# Nanobody design against a Microcystis carrier domain-containing protein

The target was a carrier domain-containing protein from Microcystis, and the sequence used may be just one domain of it.

Target sequence: MTPQDPYRIKLNDLIREGISDPAIVLTADLHLEEDLGIDSLDKWELLARIEKEFNISLGWESLQKVDTVRSLYDIVSDALNNL

Starting nanobody (VHH, 121 residues): QVQLQESGGGLVQAGGSLRLSCAASGRGYKIDMTGWFRQAPGKEREFVAAIRWDSDRTNYADSVKGRFTISRDNAKNTVYLQMNSLKPEDTAVYYCAAEGEGYGRPPKFYWGQGTQVTVSS

The site comprised helical target residues S40 to E45, A48 and K52, together with loop residues D39, S57, W60, E61, L63 and K65. It mixed acidic groups with exposed hydrophobic side chains such as L41, W44 and W60.

All structures and binding outcomes here were computed, not measured. Numbering is sequential along each chain and follows no antibody scheme. Every swap was in the nanobody, and each candidate was built on and compared with the best design so far.

## The CDRs and the hydrophobic face

R57H+F109D, in CDR2 and CDR3, weakened predicted binding. Binder R57 had formed salt bridges with target D39 and D42 and lain against L41, while binder F109 had covered target W44, W60 and L63. The candidate had no reliable pose. Histidine is shorter and mostly neutral, and aspartate suits a hydrophobic patch poorly, so either could have been responsible.

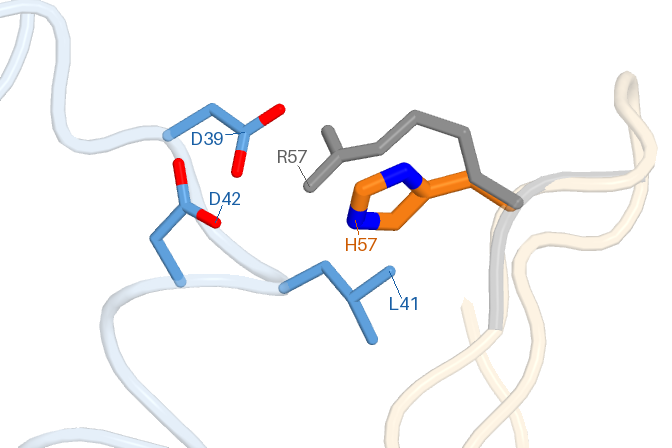
R57H near target D39, L41 and D42, overlaid on the earlier pose, with the old side chain gray, the new one orange and target residues blue. Each close-up shows one of several predicted models, with close polar atoms joined by dashes; the text counts only contacts that most of the models share.

T34L+G35N, in CDR1, was predicted to destabilize the complex. Both original residues had only grazed target W44, and the candidate could not be placed with confidence. Larger side chains may have crowded the tryptophan or disturbed the nanobody's fold.

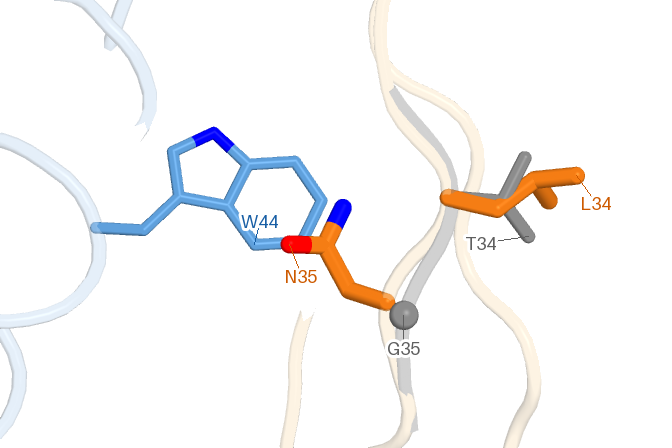
T34L+G35N beside target W44, overlaid on the earlier pose.

M33A+R57V, in CDR1 and CDR2, was predicted to be damaging. Binder M33 had rested on target S40, L41 and W44. Alanine offered less surface and valine could not replace the arginine's salt bridges, but with no dependable pose, neither loss could be singled out.

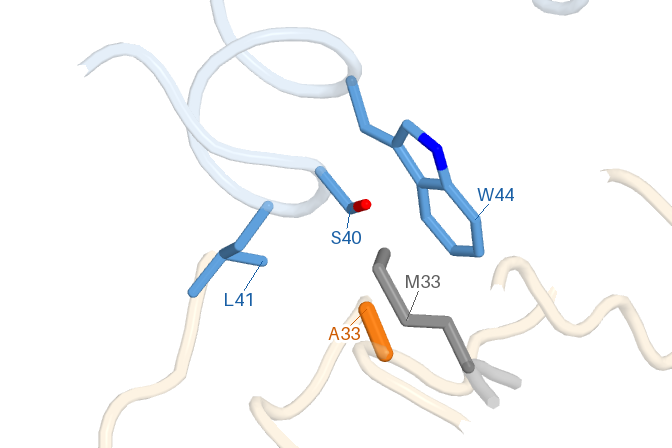
M33A with target S40, L41 and W44.

F109M, in CDR3, was predicted to be tolerated, with about the same outcome, and was not kept. Methionine retained target W44 and L63 but gave up W60. Elsewhere, binder E44 gained contact with target S57, and binder P107 left target Q64. The position apparently did not require an aromatic ring.

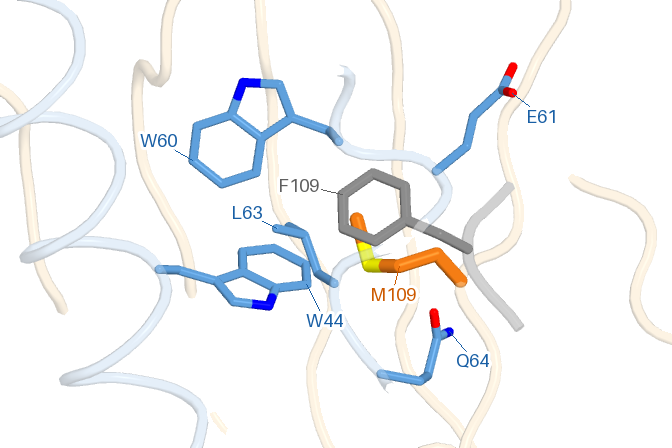
F109M with target W44, W60, E61, L63 and Q64.

With T34Q+G35R in CDR1, predicted binding was weaker. Long polar side chains replaced small residues at the edge of target W44, and no convincing pose emerged. Crowding or a buried charge was a plausible cause.

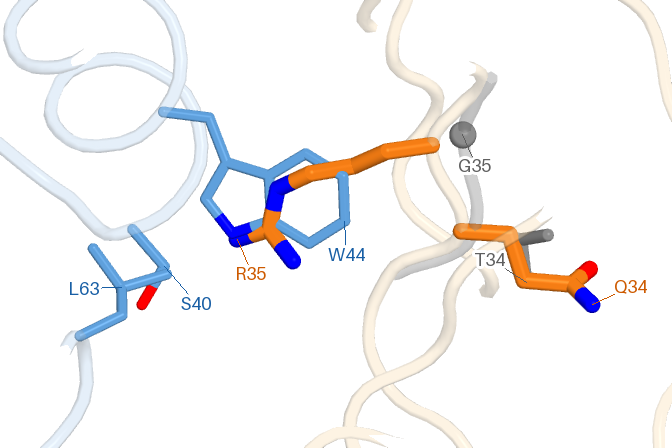
T34Q+G35R near target S40, W44 and L63, overlaid on the earlier pose.

## The surface around target L41

M33L, in CDR1, was predicted to stabilize the complex and became the best design so far. Leucine touched the same target residues as methionine, S40, L41 and W44, perhaps fitting better because it is less flexible. Binder K65 also ceased to lie near the like-charged target R49, and binder E44 met target S57. Binder P107 and F109 lost their packing on target Q64 and W60, respectively.

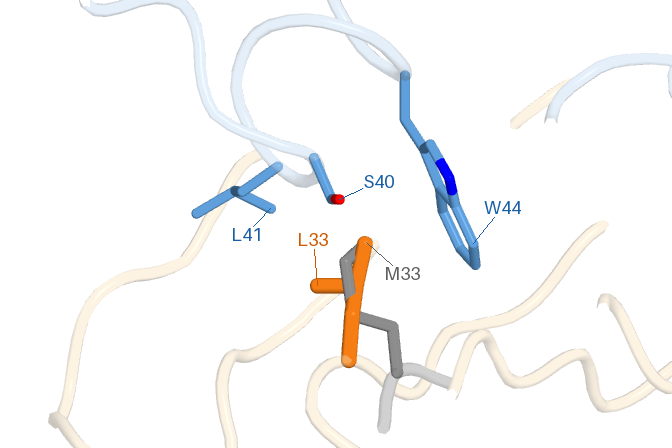
M33L with target S40, L41 and W44.

R52E+E99D, in CDR2 and CDR3, gave weaker predicted binding. Binder R52 had paired with target D39 and leaned on L41, while binder E99 had hydrogen-bonded to target W44. The candidate's pose was uncertain. Glutamate would probably repel D39, and the shorter aspartate might not reach the tryptophan.

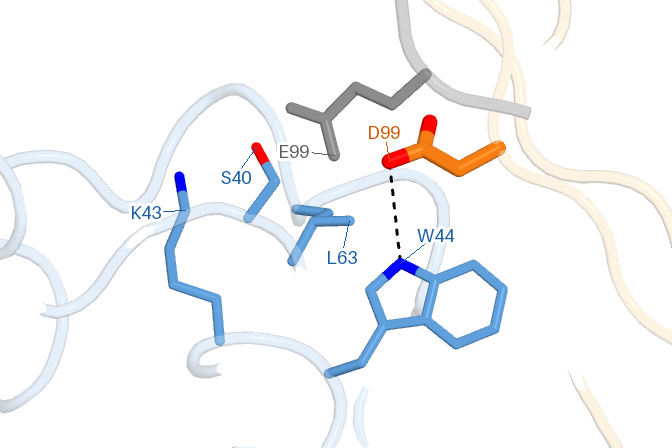
E99D with target S40, K43, W44 and L63.

N59T+K108L, in CDR2 and CDR3, was predicted to be advantageous, and both swaps were carried forward. Like asparagine, binder T59 packed against target L41 and E45 and hydrogen-bonded to E45, but it lacked the bond to the L41 backbone. Position 108 only brushed target Q64 before and after, and binder R52 lost its salt bridge with target D39. These contacts did not explain the gain.

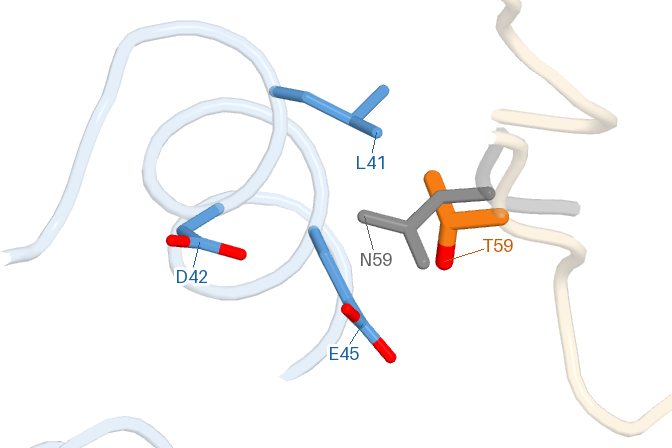
N59T with target L41, D42 and E45.

Predicted binding weakened with R57L+P107Y, in CDR2 and CDR3. Leucine gave up the salt bridges to target D39 and D42 and scarcely reached L41. Binder Y107 settled against target Q64, which proline had only skimmed, while binder E44 left target S57. The lost charge pairs probably outweighed the new packing, although R57 was never swapped alone.

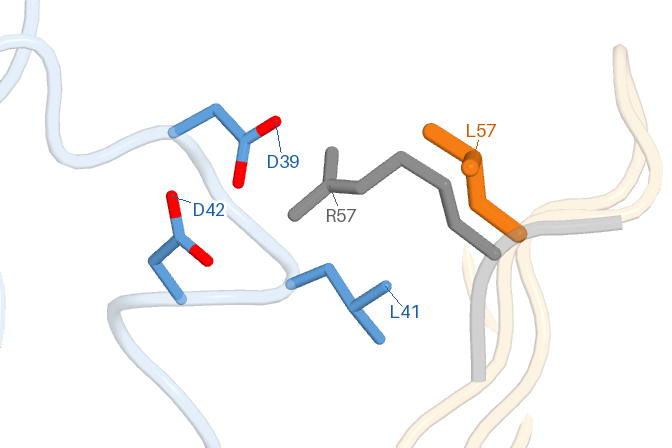
R57L with target D39, L41 and D42.

L33T+I51L, in CDR1 and CDR2, strengthened predicted binding and became the best design so far. Threonine kept the packing on target L41 and W44 and added hydrogen bonds to S40 and the L41 backbone. Binder R52 regained its salt bridge with target D39, and binder E99 came against target S40. Position 51 remained marginal to target L41, so the threonine hydroxyl was the likelier contributor, though it was not tested separately.

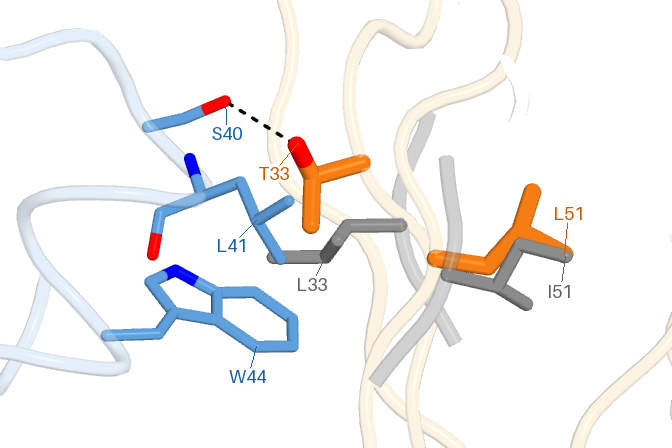
L33T+I51L with target S40, L41 and W44.

T33L+T58W, in CDR1 and CDR2, was predicted to destabilize the complex. Leucine still packed on target S40, L41 and W44 but could not make threonine's hydrogen bonds. Binder R52 lost its hydrogen bond to target S40 and its packing on D39, and binder E99 also left S40. Position 58 hardly met target L41 with either side chain. This supported a polar role for position 33, without excluding a cost from the tryptophan.

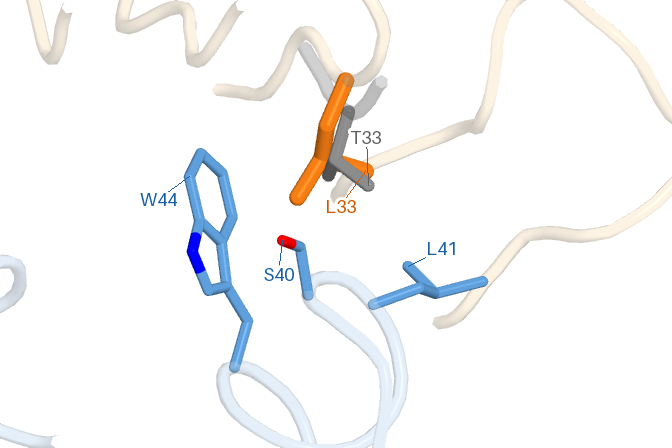
T33L with target S40, L41 and W44.

## The surroundings of target W44

G35L, in CDR1, made predicted binding much weaker. Glycine had sat just within reach of target W44, and with leucine there was no trustworthy pose. This lone swap suggested that the position had little room even for a hydrophobic side chain.

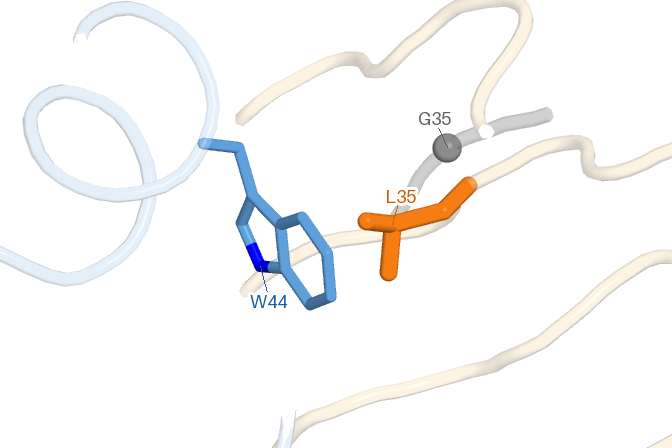
G35L beside target W44.

R52D+E99P, in CDR2 and CDR3, was predicted to be severely damaging, and no pose was well defined. Binder R52 had bridged to target D39, hydrogen-bonded to S40 and packed on L41. Binder E99 had bridged to target K43, hydrogen-bonded to W44 and packed on S40 and W44. Aspartate reversed one charge, while proline removed the other and may have distorted the loop.

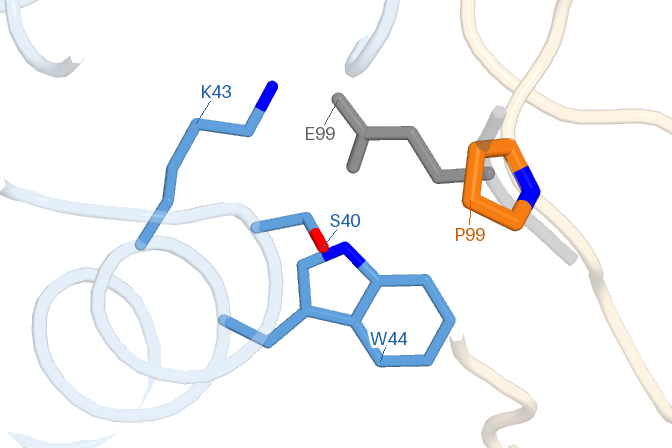
E99P near target S40, K43 and W44, overlaid on the earlier pose.

For L108Y+F109I, in CDR3, predicted binding was stronger, and both swaps were kept. Binder F109 had by then been lying on target W44, L63 and Q64, whereas isoleucine lay on W44 and W60. Position 108 had no persistent target contact in either design. Binder R45 lost a salt bridge with target E61, and binder F47 left target W60. A compact branched side chain may have suited the tryptophans, but the credit could not be divided between the swaps.

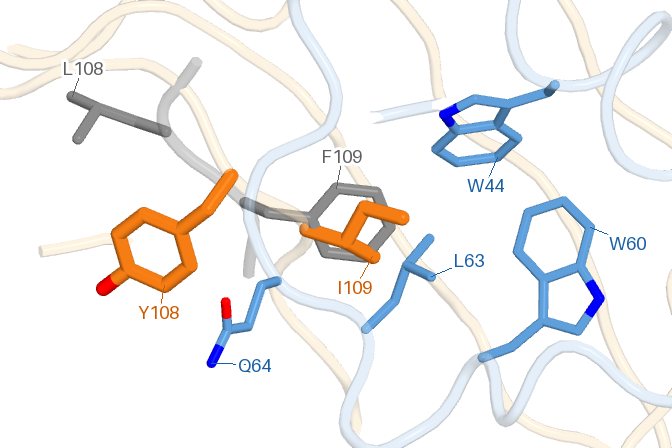
L108Y+F109I with target W44, W60, L63 and Q64.

G35A, in CDR1, was predicted to destabilize the complex greatly. The added methyl group pressed on target W44, which glycine had barely reached. Binder F47 and I109 gained contact with target W44 and L63, respectively, and binder E44 no longer lay near the like-charged target E61. However, binder T33 lost both its packing on target L41 and its hydrogen bond to that residue's backbone. Even a methyl group seemed enough to shift the target out of register.

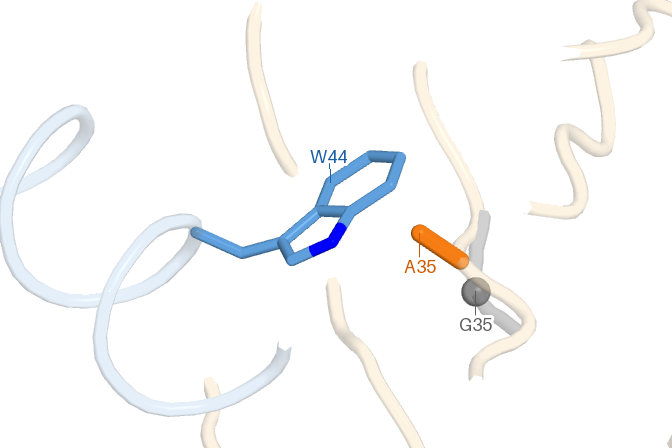
G35A beside target W44.

A98V, in CDR3, was predicted to be damaging. Valine, like alanine, made only glancing contact with target W44. Binder F47 gained target W44 and W60, binder I109 exchanged target W60 for L63, and binder W111 lost target E61. The extra bulk may have rearranged neighboring packing indirectly.

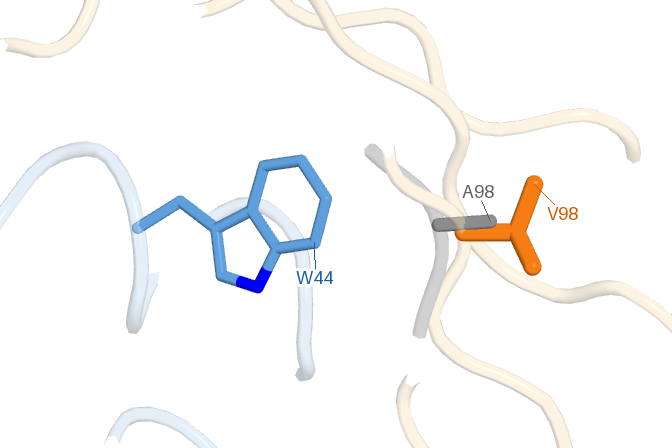
A98V beside target W44.

## What the target favored

The best design overall carried M33T+I51L+N59T+K108Y+F109I relative to the start. Its predicted binding was much stronger, and its interface was modelled with confidence.

Final sequence: QVQLQESGGGLVQAGGSLRLSCAASGRGYKIDTTGWFRQAPGKEREFVAALRWDSDRTTYADSVKGRFTISRDNAKNTVYLQMNSLKPEDTAVYYCAAEGEGYGRPPYIYWGQGTQVTVSS

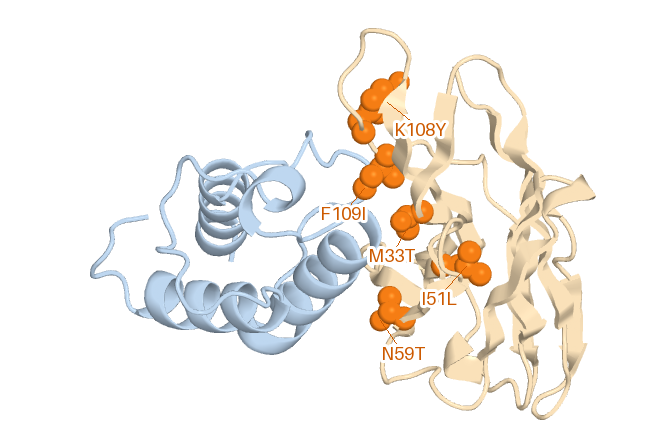
The final complex, with the target pale blue, the binder pale orange and side chains that differ from the start shown as orange spheres.

The predictions favored a hydrophobic bed for target W44 and W60, supplied by binder F37, A50, I109 and W111. Phenylalanine, methionine and isoleucine all served at position 109. Glycine was preferred at binder position 35, apparently to leave room for target W44, and alanine was preferred to valine at 98.

Around target S40 and L41, the predictions favored side chains that combined packing with polar bonds. Binder T33 hydrogen-bonded to target S40 and the L41 backbone, and binder T59 to target E45. Long charged side chains completed the interface: binder R52 paired with target D39, binder R57 with target D39 and D42, and binder E99 with target K43 while also bonding to W44. Binder D62 paired with target K52 but was never varied.

The predictions argued most clearly against any side chain at binder position 35. On the less direct evidence of paired swaps, they also disfavored replacing either arginine, shortening or neutralizing E99, and placing an acid at position 109.